A binder for this site on a bacterial MoaD/ThiS family protein had to reconcile several kinds of chemistry. Acidic and basic side chains shared the surface with prolines and exposed backbone, so covering the nonpolar patches also meant taking water away from polar groups.

Target sequence: MKVEVSLYGSLARYLPEGTQGRTVVLDCPDGATVEQVIDQLGIPKPYPTMLLVNGIHADPDTPLNEGDPLALFPPLAGGYNGVPMPKTADCDE

Starting antibody Fv: VH: QVQLVQSGAEVKKPGASVKVSCKAFGYTNPFYAIHWVRQAPGQGLEWVGWININNGVRRYAQKFQGRVTMTRDTSISTAYMELSRLRSDDTAVYYCARNDFSTNIWALDYWGQGTMVTVSS VL: DIQMTQSPSSVSASVGDRVTIACQASQSISIYLNWYQQRPGKAPQLLIYKASNLFSGVPSRFSGSGSGTDFTLTINSLQPEDFATYYCQQLYVYQPTFGGGTKLEIK

Computed backbone of the complex, before any changes:
Amino acid sequence: MKVEVSLYGSLARYLPEGTQGRTVVLDCPDGATVEQVIDQLGIPKPYPTMLLVNGIHADPDTPLNEGDPLALFPPLAGGYNGVPMPKTADCDE
Amino acid sequence: QVQLVQSGAEVKKPGASVKVSCKAFGYTNPFYAIHWVRQAPGQGLEWVGWININNGVRRYAQKFQGRVTMTRDTSISTAYMELSRLRSDDTAVYYCARNDFSTNIWALDYWGQGTMVTVSS
Amino acid sequence: DIQMTQSPSSVSASVGDRVTIACQASQSISIYLNWYQQRPGKAPQLLIYKASNLFSGVPSRFSGSGSGTDFTLTINSLQPEDFATYYCQQLYVYQPTFGGGTKLEIK
Repeated sequence: MKVEVSLYGSLARYLPEGTQGRTVVLDCPDGATVEQVIDQLGIPKPYPTMLLVNGIHADPDTPLNEGDPLALFPPLAGGYNGVPMPKTADCDE
Repeated sequence: QVQLVQSGAEVKKPGASVKVSCKAFGYTNPFYAIHWVRQAPGQGLEWVGWININNGVRRYAQKFQGRVTMTRDTSISTAYMELSRLRSDDTAVYYCARNDFSTNIWALDYWGQGTMVTVSS
Repeated sequence: DIQMTQSPSSVSASVGDRVTIACQASQSISIYLNWYQQRPGKAPQLLIYKASNLFSGVPSRFSGSGSGTDFTLTINSLQPEDFATYYCQQLYVYQPTFGGGTKLEIK
């Protein structure tokens, strides 16, 4: 199945090489969860706390459907769980 | 059922490059990454980097930035690691190992047999 | 980087003994700790994933526990084939790191 993933702020560093903008379409296993999609991008744990599926807050174990838009936002300042934020992070997201 | 088969041993001089291959058998799902892990003689395990076979996302250990390139050929289920500007302390066994994203297992579940790379004057 | 410290560095034990190997992370890694066994001259093999889950085909005498920073691998009723080096590994943040290993020698 295909999922449209948008990475905001400092998370943009995890986009595949050659990606234009902040959005990539990923090929995922049928019935993949939000966390399984995040893992494919090499984003470290803990997972981003702001996860939107179809504009609605979701949990890491939320199943995705074909063509679902997934938006990931970095935590406001300070990174997640002791991992340093990239210096290019934009705090207005 | 899943098997990773690596290319054969290599002997190199300092300053050369080496390219190691890792071919996956018995697995039809493309949703995995290959990690590269090395072990110098009598030493522990050291992570080199990883590449996602499906989408080409890759990450390298800081120590190897600028010297390592990881690639894949999805048509033959093969990952590659190329290490350049070799020096004697790069002498190690280089392992490939699988990280499957389609399961709840977050680990290196299957390992290749290893490829010995010897760097000597 | 998260440093993984294993203790002891080596241990000698008899067949049938219970052996416990410790692994400590320099900061919390939640449950994202894995254990590998490496027999001499062989590739590592996965034993335990996510701190306590036994990988398929691994004997039930192996168990793992812990969360946060302190983790243990336990072998109940040690067998001769358990002679190996054991590594813990965090797969929590970039860069994944391994413990220094624990060599288990069977008397």

None of these binders was made or tested, and both their structures and their binding were predicted. Binder residues are marked HC (heavy chain) or LC (light chain), and unmarked residues belong to the target. Numbering is sequential along each chain and follows no antibody scheme.

With LC Y32W/Y92V, predicted binding went down. In the starting design, the first parent, both tyrosines lay against K45, and LC Y92 also covered P46 and made a backbone-to-backbone hydrogen bond with K45. The variant could not be placed reliably on the target. Enlarging one ring while removing the other may have spoiled the fit around the lysine.

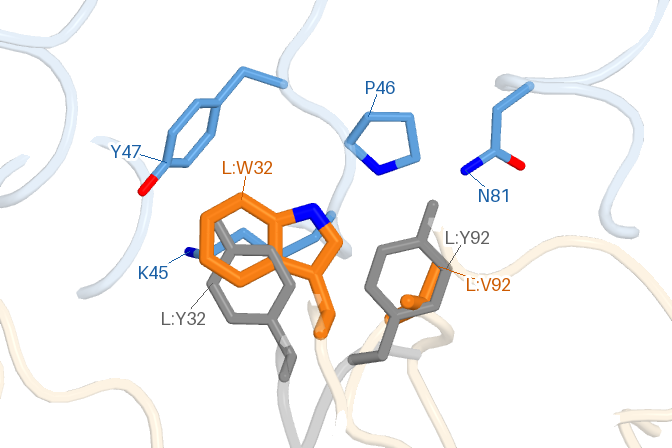
LC Y32W/Y92V near K45 and P46, with old side chains gray, new ones orange and target residues blue. Each close-up shows one of several predicted models, with close polar atoms joined by dashes; some don't hold up in repeat predictions, and the text doesn't count them.

In the HC W106K variant, the binder's modelled hold on the target was about unchanged. The CDR-H3 tryptophan had rested on D39 and K45, whereas lysine formed salt bridges with the helix residues E35 and D39. Lost ring packing and the like charge of nearby K45 plausibly offset that gain. The parent was retained.

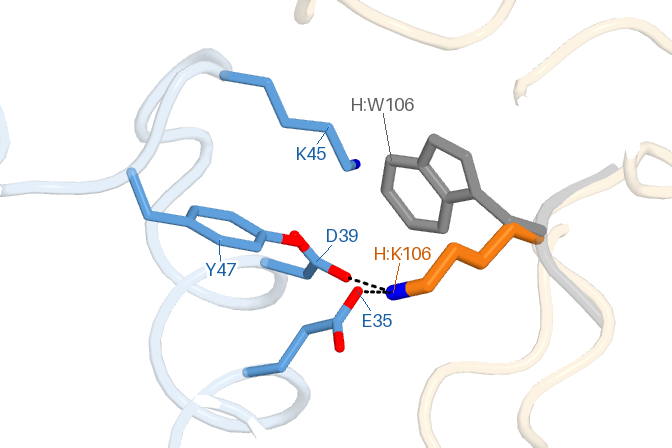
HC W106K beside E35, D39, K45 and Y47.

For HC W106R with LC V93L, the computed consequence was worse binding. Arginine replaced the ring against D39 and K45, while leucine enlarged a CDR-L3 residue that had only grazed P44 and K45. No dependable complex emerged, leaving open whether arginine suited the site less than lysine or leucine crowded its neighbours.

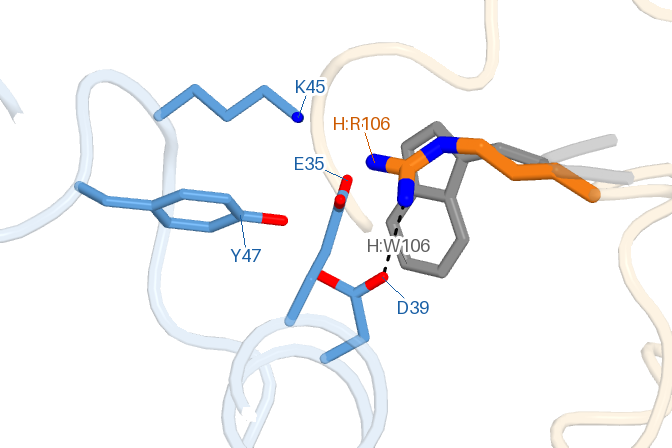
HC W106R with E35, D39, K45 and Y47.

The predicted effect of HC F101P/N104Y with LC Y92E was weaker binding. The edits removed the aromatic rings of HC F101, against D39 and Q40, and LC Y92, against K45 and P46, and added bulk where HC N104 had brushed Q36. Proline may also have distorted CDR-H3, but the variant's position was too uncertain to show new contacts.

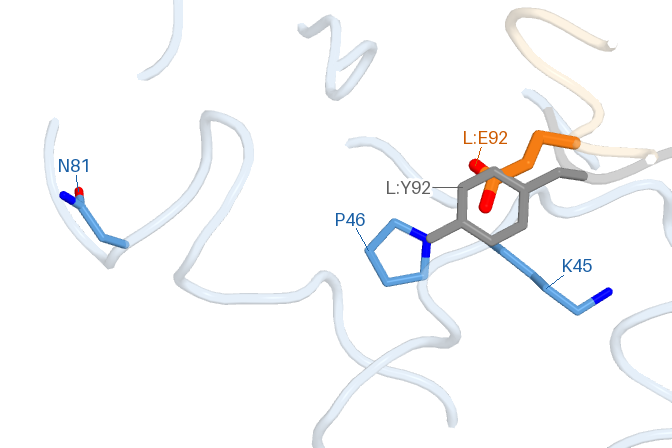
LC Y92E near K45 and P46.

The design carrying HC V57I and LC V93S was predicted to bind on par with the parent. In CDR-H2, isoleucine covered P16 and L41 just as valine had, as befits a conservative edit on a nonpolar patch. The serine merely skimmed P44, and HC N55 lost its hydrogen bond to the Q40 backbone. The pair was not carried forward.

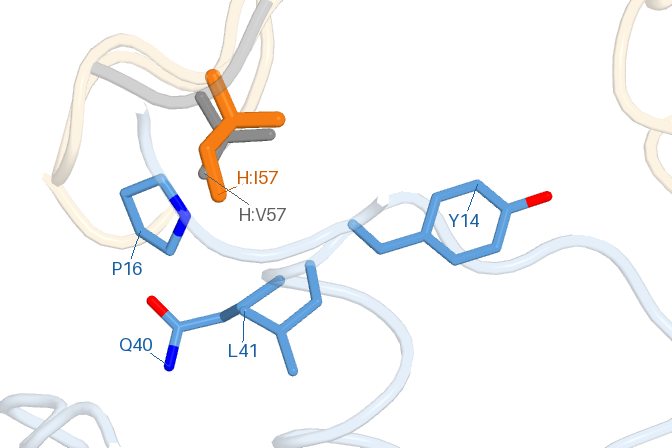
HC V57I beside Y14, P16, Q40 and L41.

In predicted binding, the HC V57I/N99Y variant was improved, and it became the parent. HC N99 in CDR-H3 had lacked a steady partner, but tyrosine reached D39, both packing against it and hydrogen bonding to it. Isoleucine again covered P16 and L41. Elsewhere HC W106 gained contact with E35, while HC N55 lost its bond to Q40 and HC R59 its packing against Y14. The tyrosine's longer reach was a plausible explanation, although that edit was never tried alone.

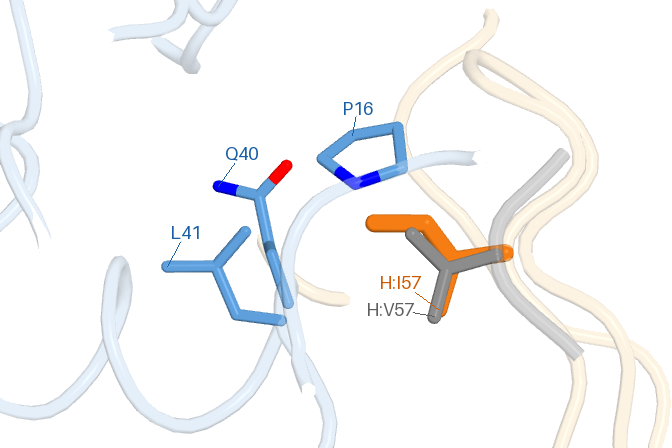
HC V57I with P16, Q40 and L41.

With HC N54R/F101L and LC Y94L, expected binding fell. HC N54 had hydrogen bonded to the D27 backbone, HC F101 had covered D39 and Q40, and LC Y94 had lain over G42 and P44. The variant had no trustworthy placement. Arginine may have been too long for a close backbone contact, or the leucines poor substitutes for flat rings.

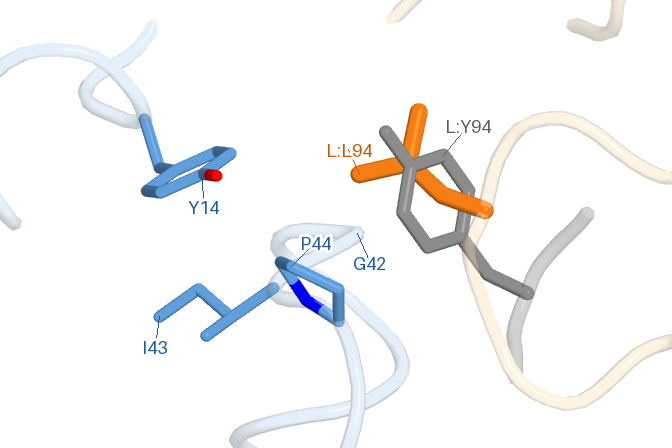
LC Y94L near Y14, G42 and P44.

In the HC F31W/W106K variant, the predicted hold was stronger, and both edits were kept. In CDR-H1, phenylalanine had lain across D27, C28 and P29. Tryptophan preserved the last two contacts and hydrogen bonded to the D27 backbone, while lysine turned packing against E35 and D39 into salt bridges. New hydrogen bonds also joined HC N54 to Q40 and the LC L91 backbone to K45. Lysine alone had been neutral, but in a different parent, so neither edit could claim the gain.

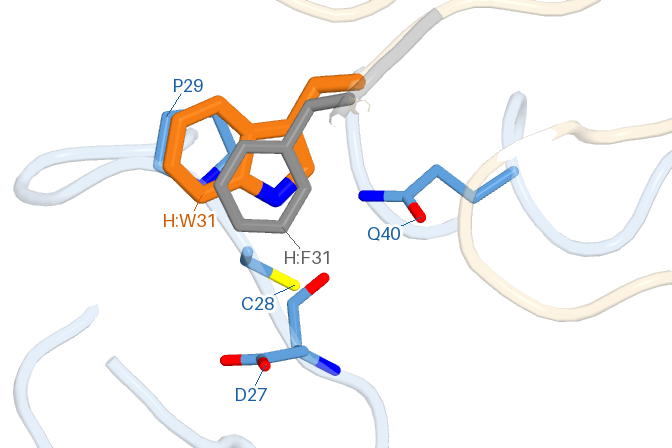
HC F31W beside D27, C28, P29 and Q40.

For HC N54D/I57P, the computed consequence was far worse binding, with no credible arrangement of the complex. HC N54 had bonded to Q40 and the D27 backbone, and aspartate would remove its hydrogen bond donor while bringing negative charge toward an acidic residue. Proline, replacing the isoleucine on P16 and L41, may also have bent CDR-H2.

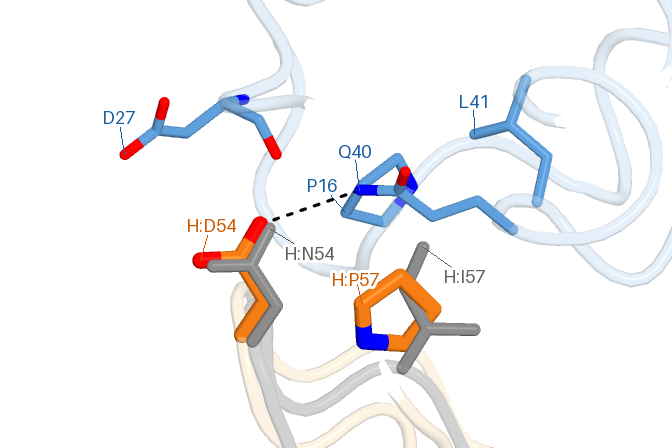
HC N54D/I57P with P16, D27, Q40 and L41.

The expected effect of HC W50T/R59L was much weaker binding. HC W50 had lain against G42, where the absence of a side chain lets a ring approach the backbone, and HC R59 had hydrogen bonded to the backbones of Y14 and L41. The variant's contacts could not be established, but threonine presumably offered too little surface, and a leucine side chain cannot donate hydrogen bonds.

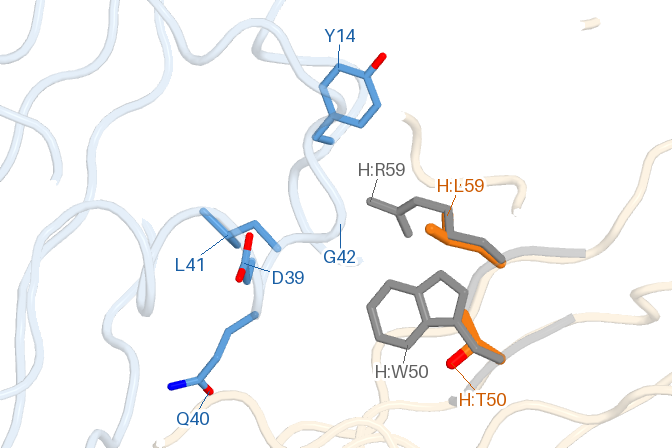
HC W50T/R59L near Y14, L41 and G42, with the variant laid onto the parent's pose.

The LC Y92W design was predicted to bind about as well as the parent and was not adopted. Tryptophan preserved the packing on K45 and P46 and the backbone bond to K45, suggesting that either large ring could serve. Elsewhere HC W50 gained contact with L41, and LC Y94 lost its packing against P44.

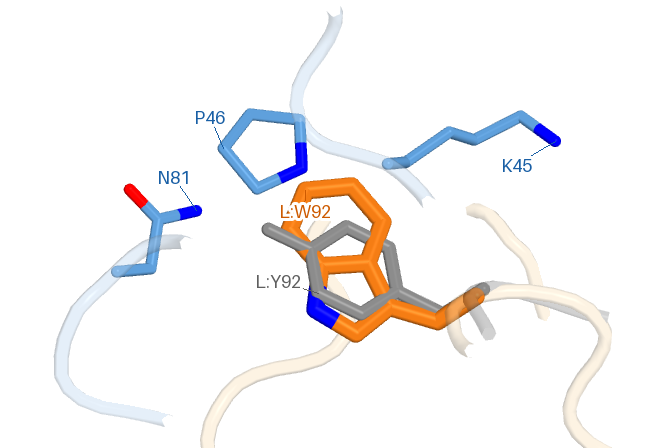
LC Y92W beside K45 and P46, with the parent laid onto the new pose.

In modelled binding, the variant with HC W31F and LC Y32Q was essentially unchanged, so the parent stood. Phenylalanine traded the hydrogen bond to D27 for packing, and glutamine in CDR-L1 scarcely reached K45, which tyrosine had covered. The bonds from HC N54 to Q40 and LC L91 to K45 disappeared, as did LC Y92's packing on P46. These contacts therefore seemed dispensable in this setting.

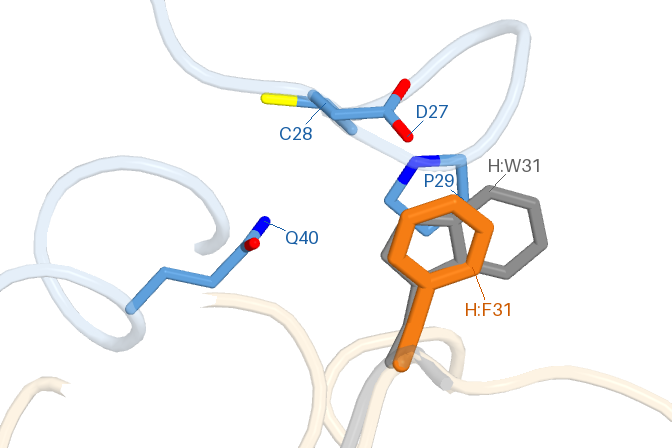
HC W31F with D27, C28, P29 and Q40.

With LC V93S alone, predicted binding went up, and the edit was carried forward. Valine had packed against P44, whereas serine only brushed it, and HC R59 lost its bond to the Y14 backbone. The contacts did not explain the gain. The same edit had brought no net benefit alongside HC V57I in the starting design, so its value may have depended on context.

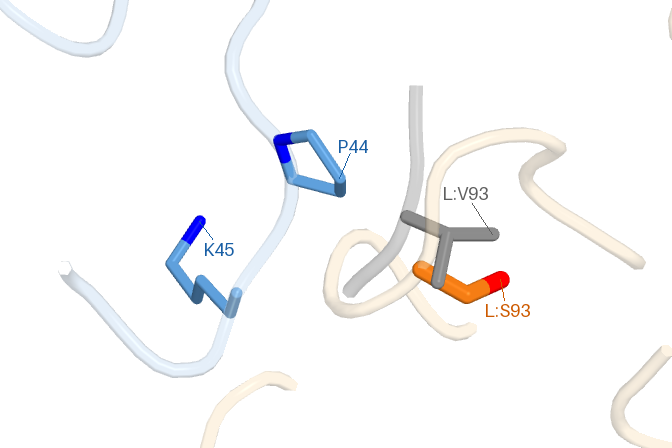
LC V93S beside P44 and K45.

In the variant with HC W31F/N52S and LC Y94E, the computed hold was stronger, making it the new parent. Glutamate in CDR-L3 kept tyrosine's packing on Y14 and P44 and added a salt bridge to R13 and a hydrogen bond to Y14. HC F31 covered D27 as well as C28 and P29, while HC S52 gave up asparagine's bond to the Q40 backbone, and HC K106 came close to K45. The new charge pair plausibly outweighed the costs, though the three edits were not separated.

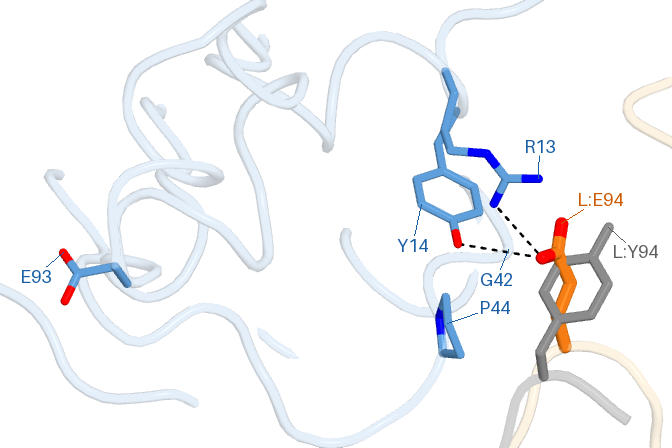
LC Y94E with R13, Y14, G42 and P44.

For HC N104G/K106G with LC E94D, the predicted consequence was poorer binding. The glycines forfeited HC N104's hydrogen bond to Q36, along with HC K106's salt bridges to E35 and D39 and its bond to Y47. Aspartate kept the negative charge but retained only the P44 contact, probably because it was one methylene too short for R13 and Y14.

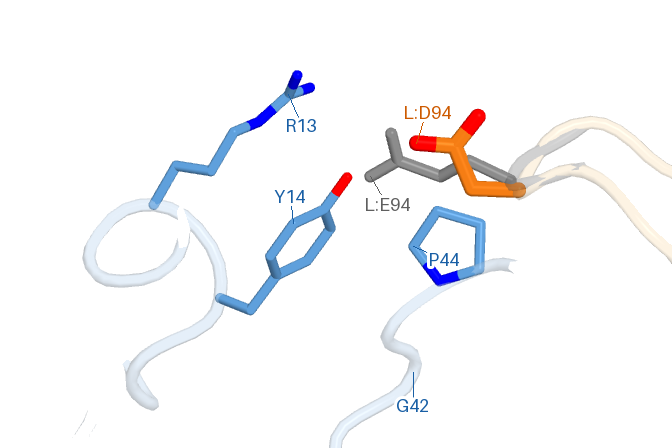
LC E94D near R13, Y14, G42 and P44.

The modelled effect of HC K106H with LC E94S was weaker binding. Histidine, mostly uncharged at neutral pH, hydrogen bonded to K45 instead of pairing with E35 and D39. Serine touched P44 but lost R13 and Y14, and the bond from HC N104 to Q36 also vanished. Salt bridges had again been removed from both chains at once, so their separate worth remained unknown.

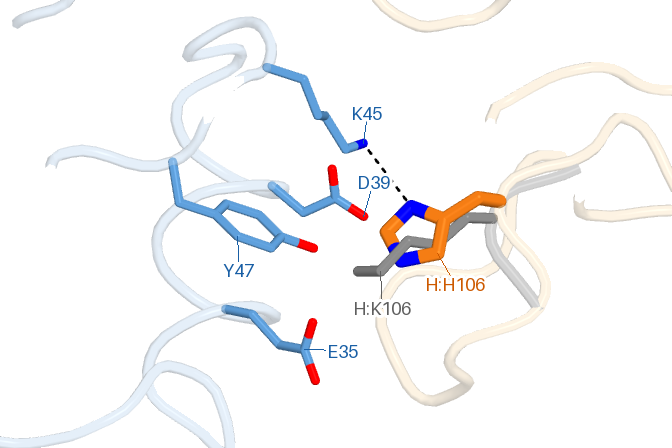
HC K106H beside E35, D39, K45 and Y47.

The best design overall carried HC N52S/V57I/N99Y/W106K and LC V93S/Y94E. Its predicted binding ranked far above that of the start, and its interface was modelled with confidence.

Final sequence: VH: QVQLVQSGAEVKKPGASVKVSCKAFGYTNPFYAIHWVRQAPGQGLEWVGWISINNGIRRYAQKFQGRVTMTRDTSISTAYMELSRLRSDDTAVYYCARYDFSTNIKALDYWGQGTMVTVSS VL: DIQMTQSPSSVSASVGDRVTIACQASQSISIYLNWYQQRPGKAPQLLIYKASNLFSGVPSRFSGSGSGTDFTLTINSLQPEDFATYYCQQLYSEQPTFGGGTKLEIK

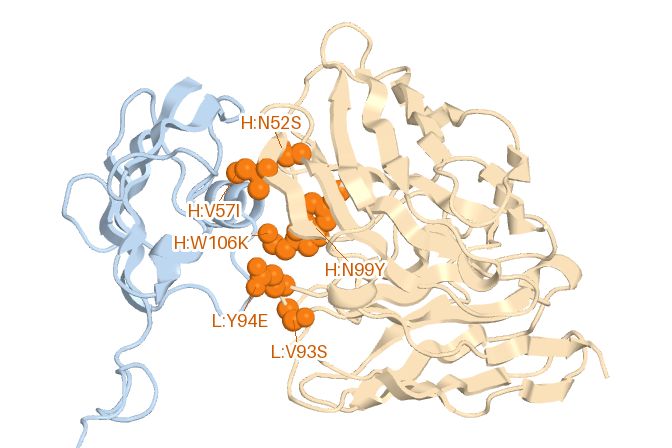
The whole final complex, with the target pale blue, the binder pale orange and side chains that differ from the start as orange spheres.

The predictions favored complementary charges with enough reach: lysine at HC 106 for E35 and D39, and glutamate at LC 94 for R13, both adopted alongside other edits. They also favored hydrogen bonding side chains, with HC Y99 meeting D39, HC N104 meeting Q36, and HC N54 and HC R59 meeting exposed backbone. Packing came from aromatic rings at HC 31, HC 50, HC 101 and LC 92, and from a branched nonpolar residue at HC 57, while a small serine suited LC 93 in the later parent. Exchanging one ring for another was tolerated at HC 31 and LC 92. The combinations to avoid were those that shortened or neutralized the charged pair, stripped rings from HC 50, HC 101 or LC 92, replaced the backbone-binding donors at HC 54 or HC 59, or put proline into the contacting HC loops.